Replacements in a nanobody against a HIT domain-containing protein

How does a binder grip a surface where oily and aromatic side chains lie among charges and exposed backbone? This site on a HIT domain-containing protein poses that problem to a nanobody. All structures and binding changes here come from computer prediction rather than laboratory measurement.

Target sequence: MENLWAPWRMNYIKSDKTKECIFCTGPQANDDMGRKLLFRGEFSFVIINIYPYSNGHLMVSPYRHLSCLTDLSPEELAEIGLLTQKSMKILRDSYHPDGFNIGYNIGKSGGAGFEEHIHCHIVPRWTGDTNFMPVLADTKVHPEHIEATFQRLYPVFQELKI

Starting nanobody: QVQLVESGGGLVQPGGSLRLSCVASGFTFSDFAYGAMGWFRQAPGKEREGLSVISLGSSGTTSYSDSVKGRFTISRDNAKNTVYLQMNSLKPEDTAVYYCVALLERNFSLYKYWGQGTQVTVSS

Modelled complex:
Amino acid sequence: MENLWAPWRMNYIKSDKTKECIFCTGPQANDDMGRKLLFRGEFSFVIINIYPYSNGHLMVSPYRHLSCLTDLSPEELAEIGLLTQKSMKILRDSYHPDGFNIGYNIGKSGGAGFEEHIHCHIVPRWTGDTNFMPVLADTKVHPEHIEATFQRLYPVFQELKI
Amino acid sequence: QVQLVESGGGLVQPGGSLRLSCVASGFTFSDFAYGAMGWFRQAPGKEREGLSVISLGSSGTTSYSDSVKGRFTISRDNAKNTVYLQMNSLKPEDTAVYYCVALLERNFSLYKYWGQGTQVTVSS
């Protein structure tokens, strides 16, 4: 069950800040359920996108706030690649997608905000998932509730060895 | 523009009840399933104290501080975009300004918003 009184939430609420980067603060929060953090590597971590394109939409991010792929250290880049690979295997076994879209949005023209913390998207895909949803006006196709995604994936990720 | 407006405060005798409301505008609860709303209070000369929080997701998970658990109940009405705090068995120690707060996540950032507060005074 989500801890709504987590110290990170209380500290943020009491602070003068009006905005915080979720990739900078999520790993520091010591509240993986509340921040939807699935795995902590040495240089990078895996987190659930709470506004997913599809069920099981994950992101792999370095701990450092960097905005471009060219700023990553070799160790960060290697670990992000490894966590992406491991995450895809877990998602395949958990959701049985037909494929994936994997990649980065970098720079304003690449779809990123100003100096946005870099993260690798992992988006499971199913045949027809884009064309199917606009056609079914009377049928609501809702993404899996993020809490359910967390409960499904977190135990699997806790057993992950890299 | 996000705004939170509290109401329902006032003067009440010890043992009495009040119901606070917080009307939110500038966002819709159903659009922020991983957001939260809460109630805080600040008594004169004291730090702001968290009282209760409710998630904006379908589960509507609630949590309470030990000082109010069993006496206060948080709830929400999505159709009215409103959060409530039902306060029962009020004590003189509950005298404070009560604030509504919203914690919203968007664009890979956490945002917070405060209401202006409503005064609750418990005395005979």

Numbering runs sequentially along each chain, without an antibody scheme. Each trial alters the best design so far, initially the starting nanobody.

What happens on changing phenylalanine 108 to histidine, where this CDR3 residue lies against the target's Ile22, Phe23, Met59, Glu116, His119 and His121? Predicted binding is impaired, and the replacement is dropped. No reliable pose emerges, but the smaller, more polar ring probably suits these partly oily surroundings less well.

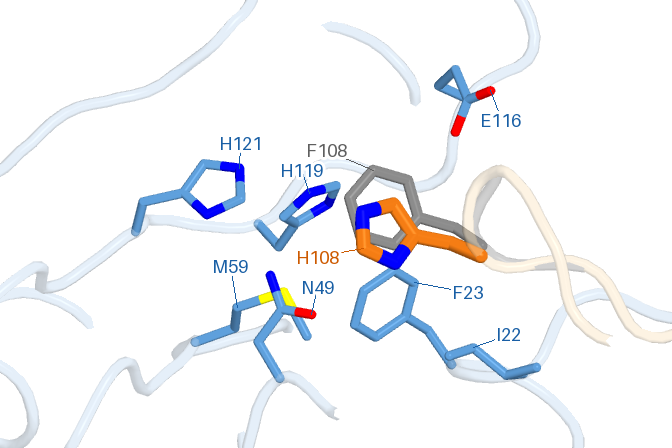
Phenylalanine 108 (gray) to histidine (orange), with target residues in blue, including Ile22, Phe23 and Met59. The close-ups each come from a single predicted structure, whose polar contacts are dashed; the text goes by what most predictions agree on, which may be fewer bonds.

Should changing phenylalanine 108 to methionine, among the same neighbors, leave binding intact? Predicted binding changes greatly for the worse, so phenylalanine stays. The pose is uncertain, but hydrophobicity alone seems insufficient without a flat, rigid ring.

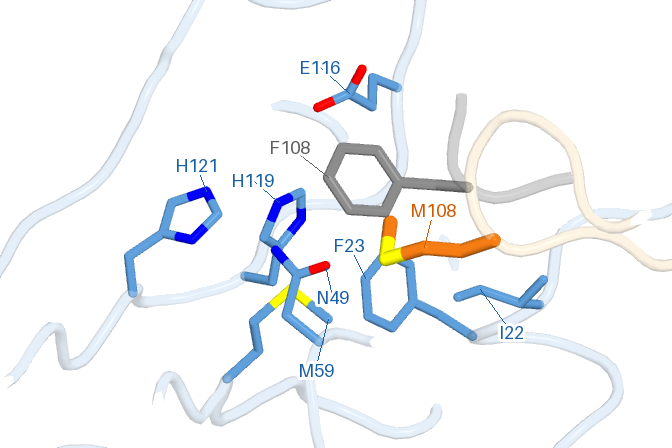
Phenylalanine 108 to methionine, overlaid on the earlier pose near target Phe23, Met59 and His119.

Is leucine 103 to asparagine, at a CDR3 position touching the target's helical Arg9 and Tyr12, likely to make the binder stickier? No, it is predicted to be far less sticky, and leucine stays. The variant cannot be placed reliably; a short amide plausibly covers the tyrosine ring and arginine stem poorly.

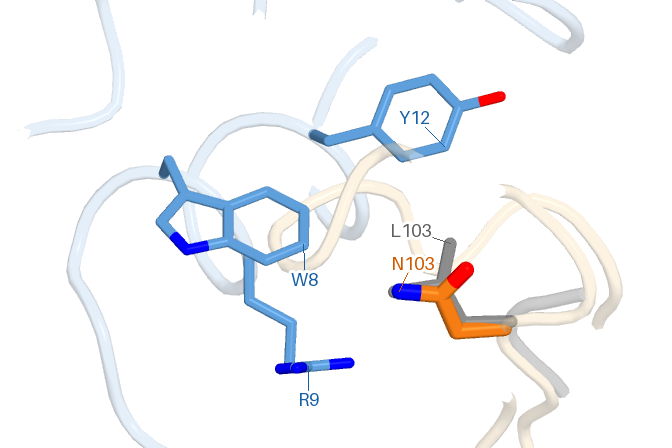
Leucine 103 to asparagine, overlaid on the earlier pose near target Trp8, Arg9 and Tyr12.

Is it deleterious to combine valine 53 to leucine, serine 58 to leucine and tyrosine 111 to glutamate? The first two, in CDR2, lack steady contacts, while Tyr111 in CDR3 rests on target Lys19. The combination is predicted to be highly advantageous and becomes the best design so far. The pose shifts: Leu53 reaches target Leu4 and Trp5, Leu58 grazes target His142, and Glu111 stays against Lys19. Added nonpolar contact and complementary charge may both help, though this trial cannot separate them.

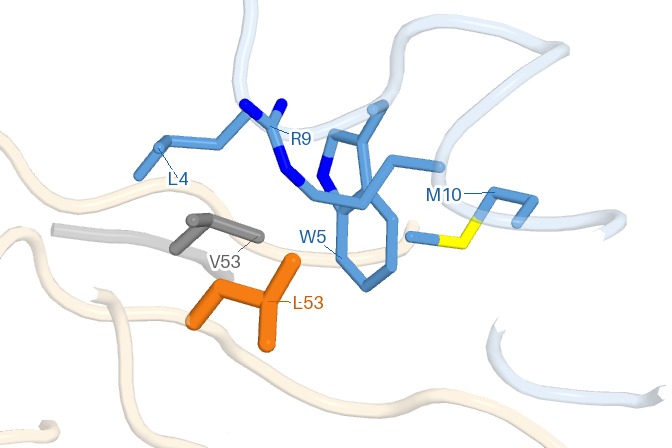
Valine 53 to leucine, near target Leu4, Trp5, Arg9 and Met10.

What does returning leucine 53 to valine do, where it meets target Leu4 and Trp5? It greatly impairs predicted binding, so leucine stays. Valine touches the same pair, but leucine's extra reach presumably gives a closer fit, which suggests it contributed to the preceding gain.

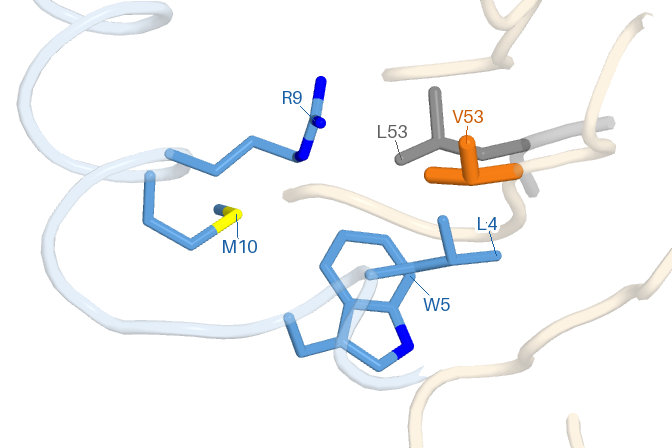
Leucine 53 to valine, near target Leu4 and Trp5.

Should binding remain intact with phenylalanine 32 to tryptophan, threonine 61 to isoleucine and serine 109 to arginine together? The old residues, one per CDR, only brush the target, respectively at Tyr51, at Leu4, and at Glu20, Cys21, Ile22 and Phe114. Predicted binding becomes far worse, and all three are dropped. Each adds bulk, but without a dependable pose the contacts offer no explanation.

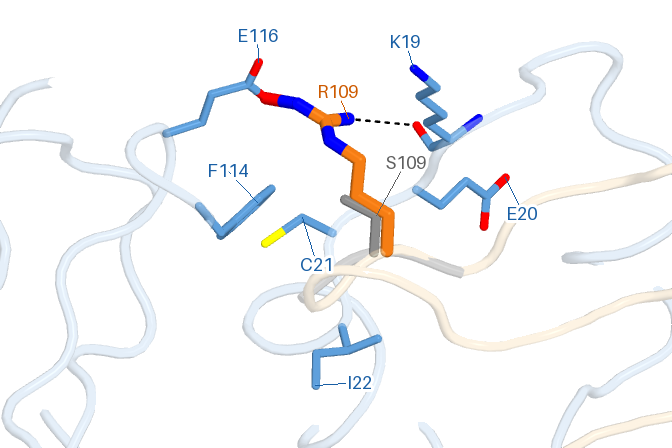
Serine 109 to arginine, near target Glu20, Cys21, Ile22 and Phe114.

Is leucine 53 to arginine, against target Leu4 and Trp5, likely to make the binder stickier? No, the prediction is far less sticky, so leucine stays again. No trustworthy pose results; a long, charged side chain probably suits this oily patch badly.

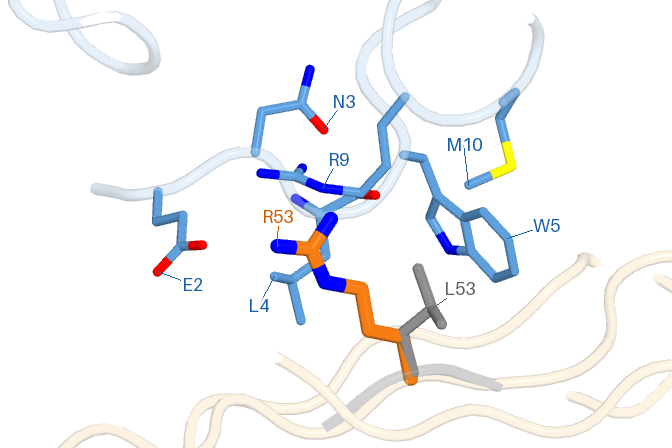
Leucine 53 to arginine, overlaid on the earlier pose near target Leu4, Trp5 and Arg9.

Is threonine 61 to isoleucine deleterious alone, where threonine skims target Leu4? Yes, severely so in the prediction, and it is dropped. Ile61 meets target Trp5, but binder Leu53 loses target Leu4, and binder Ser63 loses both. The bulkier residue may disturb its neighbors' fit, which could also explain the earlier combination containing it.

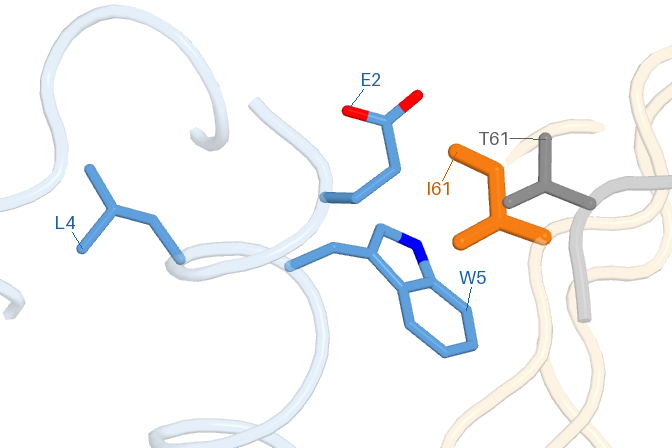
Threonine 61 to isoleucine, near target Glu2, Leu4 and Trp5.

What do asparagine 107 to proline, glutamate 111 to tyrosine and lysine 112 to proline do together in CDR3? Asn107 has no steady partner, Glu111 touches target Lys19, and Lys112 hydrogen-bonds to the target backbone at Tyr12, Ile13, Ser15, Lys17 and Thr18. The replacements greatly impair predicted binding and are dropped. The pose is unresolved. Proline cannot donate lysine's hydrogen bonds and may distort the loop, but no single replacement can be blamed.

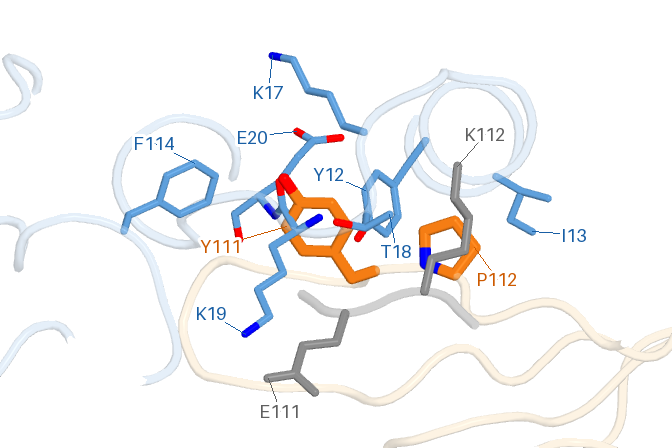
Lysine 112 to proline and glutamate 111 to tyrosine, overlaid on the earlier pose near target Tyr12, Ile13 and Lys19.

Should serine 109 to histidine change binding, where serine lightly touches target Glu20, Cys21, Ile22 and Phe114? Predicted binding stays about the same, and serine is retained. Histidine settles against Glu20 and Cys21, apparently finding room but little benefit.

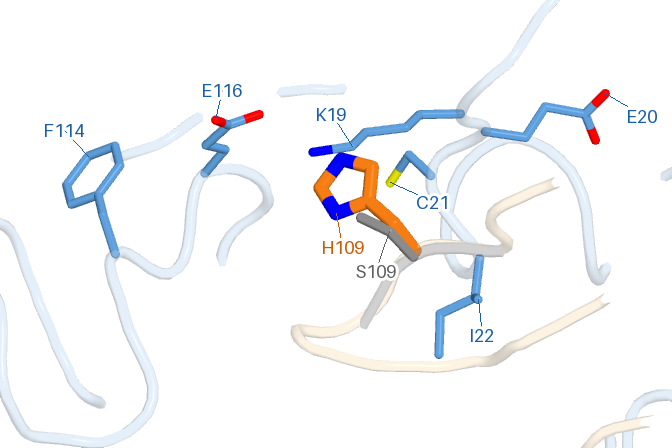
Serine 109 to histidine, near target Glu20, Cys21 and Ile22.

Is alanine 36 to valine, at a CDR1 position without steady target contact, likely to make the binder stickier? Yes, it is predicted to be stickier and becomes the best design so far. Val36 reaches target Arg9, and binder Leu103 gains contact with target Tyr12. The added methyl groups probably fill a small gap beside the helix.

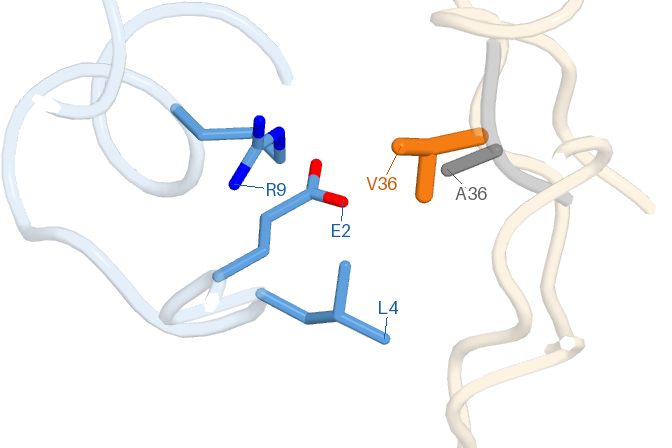
Alanine 36 to valine, near target Glu2, Leu4 and Arg9.

Is it deleterious to combine leucine 58 to serine, leucine 110 to isoleucine and lysine 112 to arginine? Leu58 now rests on target His142 and Pro143, Leu110 on target Trp8, Tyr12 and Ile22, and Lys112 bonds to the target backbone. The combination is predicted to be strongly deleterious and is dropped. Ser58 loses steady contact, Ile110 misses Trp8, and Arg112 forms a salt bridge with target Glu20 but loses the hydrogen bond to target Ser15. The losses seemingly outweigh the new charge pair.

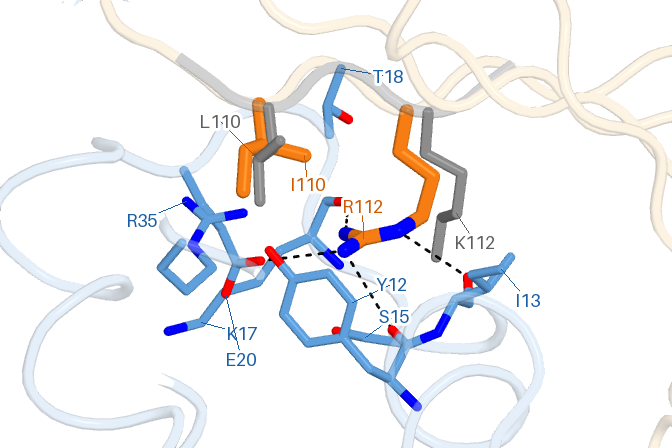
Lysine 112 to arginine and leucine 110 to isoleucine, near target Tyr12, Ser15 and Glu20.

What does leucine 110 to isoleucine do alone, in CDR3 against target Trp8, Tyr12 and Ile22? It enhances predicted binding and is carried forward. Isoleucine keeps those partners and the backbone hydrogen bonds to target Tyr12 and Glu20, while binder Tyr34 gains target Lys36. The local contacts do not explain the gain, though different branching may fit better. The preceding loss therefore probably involved position 58, position 112 or both.

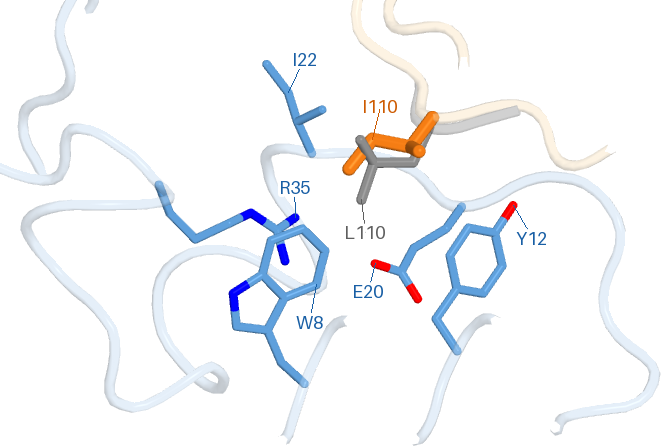
Leucine 110 to isoleucine, near target Trp8, Tyr12 and Ile22.

Should serine 109 to glutamine leave binding intact, with serine now against target Lys19? Yes, predicted binding hardly changes, and serine stays. Glutamine only grazes the target strand from Lys19 to Ile22, suggesting that this side chain contributes little.

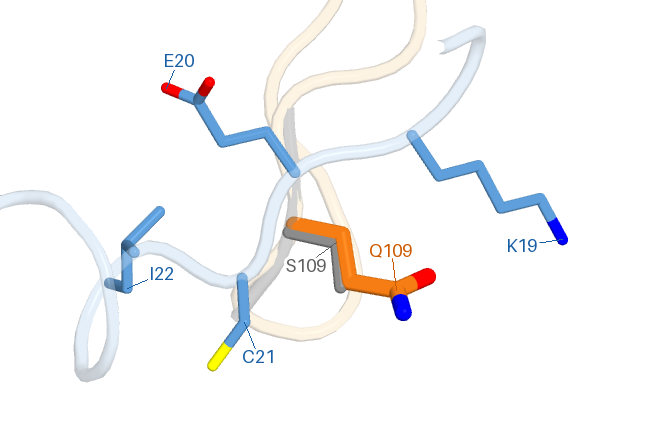
Serine 109 to glutamine, near target Lys19, Glu20, Cys21 and Ile22.

Is tyrosine 34 to tryptophan likely to make the binder stickier? This CDR1 tyrosine touches target Lys36, Ile50, Val141, Pro143 and Ile146, and hydrogen-bonds to target Glu147 and the Pro143 backbone. Binding is predicted to be about unchanged, so tyrosine stays. On the target, tryptophan trades Val141 for Tyr51 and bonds to the Ile50 backbone instead, apparently an even exchange.

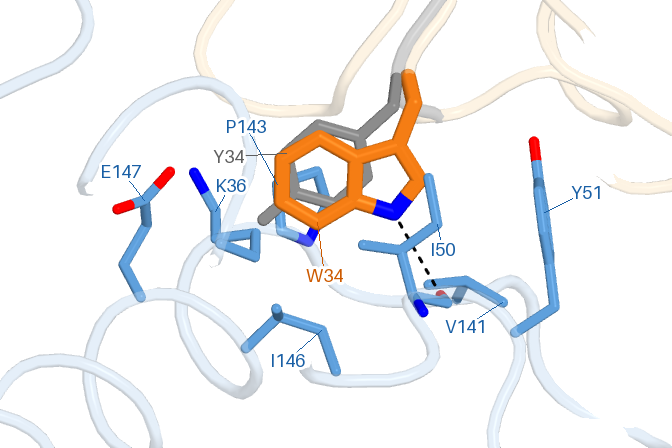
Tyrosine 34 to tryptophan, near target Ile50, Tyr51, Pro143 and Glu147.

The best design overall carries Val36, Leu53, Leu58, Ile110 and Glu111, and is predicted to bind far better than the start.

Its sequence: QVQLVESGGGLVQPGGSLRLSCVASGFTFSDFAYGVMGWFRQAPGKEREGLSLISLGLSGTTSYSDSVKGRFTISRDNAKNTVYLQMNSLKPEDTAVYYCVALLERNFSIEKYWGQGTQVTVSS

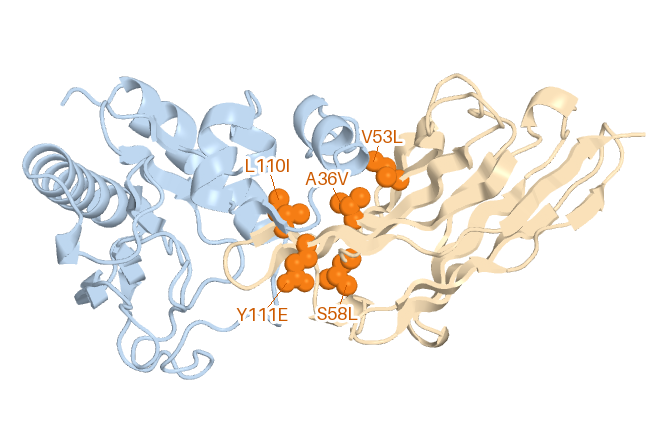
The final complex, with the target pale blue, the binder pale orange and side chains that differ from the start as orange spheres.

What does this target want from a binder? The predictions favor well-fitted nonpolar side chains: phenylalanine at 108 against target Phe23 and Met59, leucine at 53 against target Leu4 and Trp5, and valine at 36, leucine at 103 and isoleucine at 110 along the target helix bearing Arg9 and Tyr12. They also favor keeping the binder's backbone-bonding Lys112, along with Leu58 and Glu111, though these were varied only in combinations. Position 34 accepts tyrosine or tryptophan, and 109 accepts serine, histidine or glutamine. The predictions disfavor histidine or methionine at 108, a polar amide at 103, a shorter or positively charged residue at 53, and the added bulk of isoleucine at 61.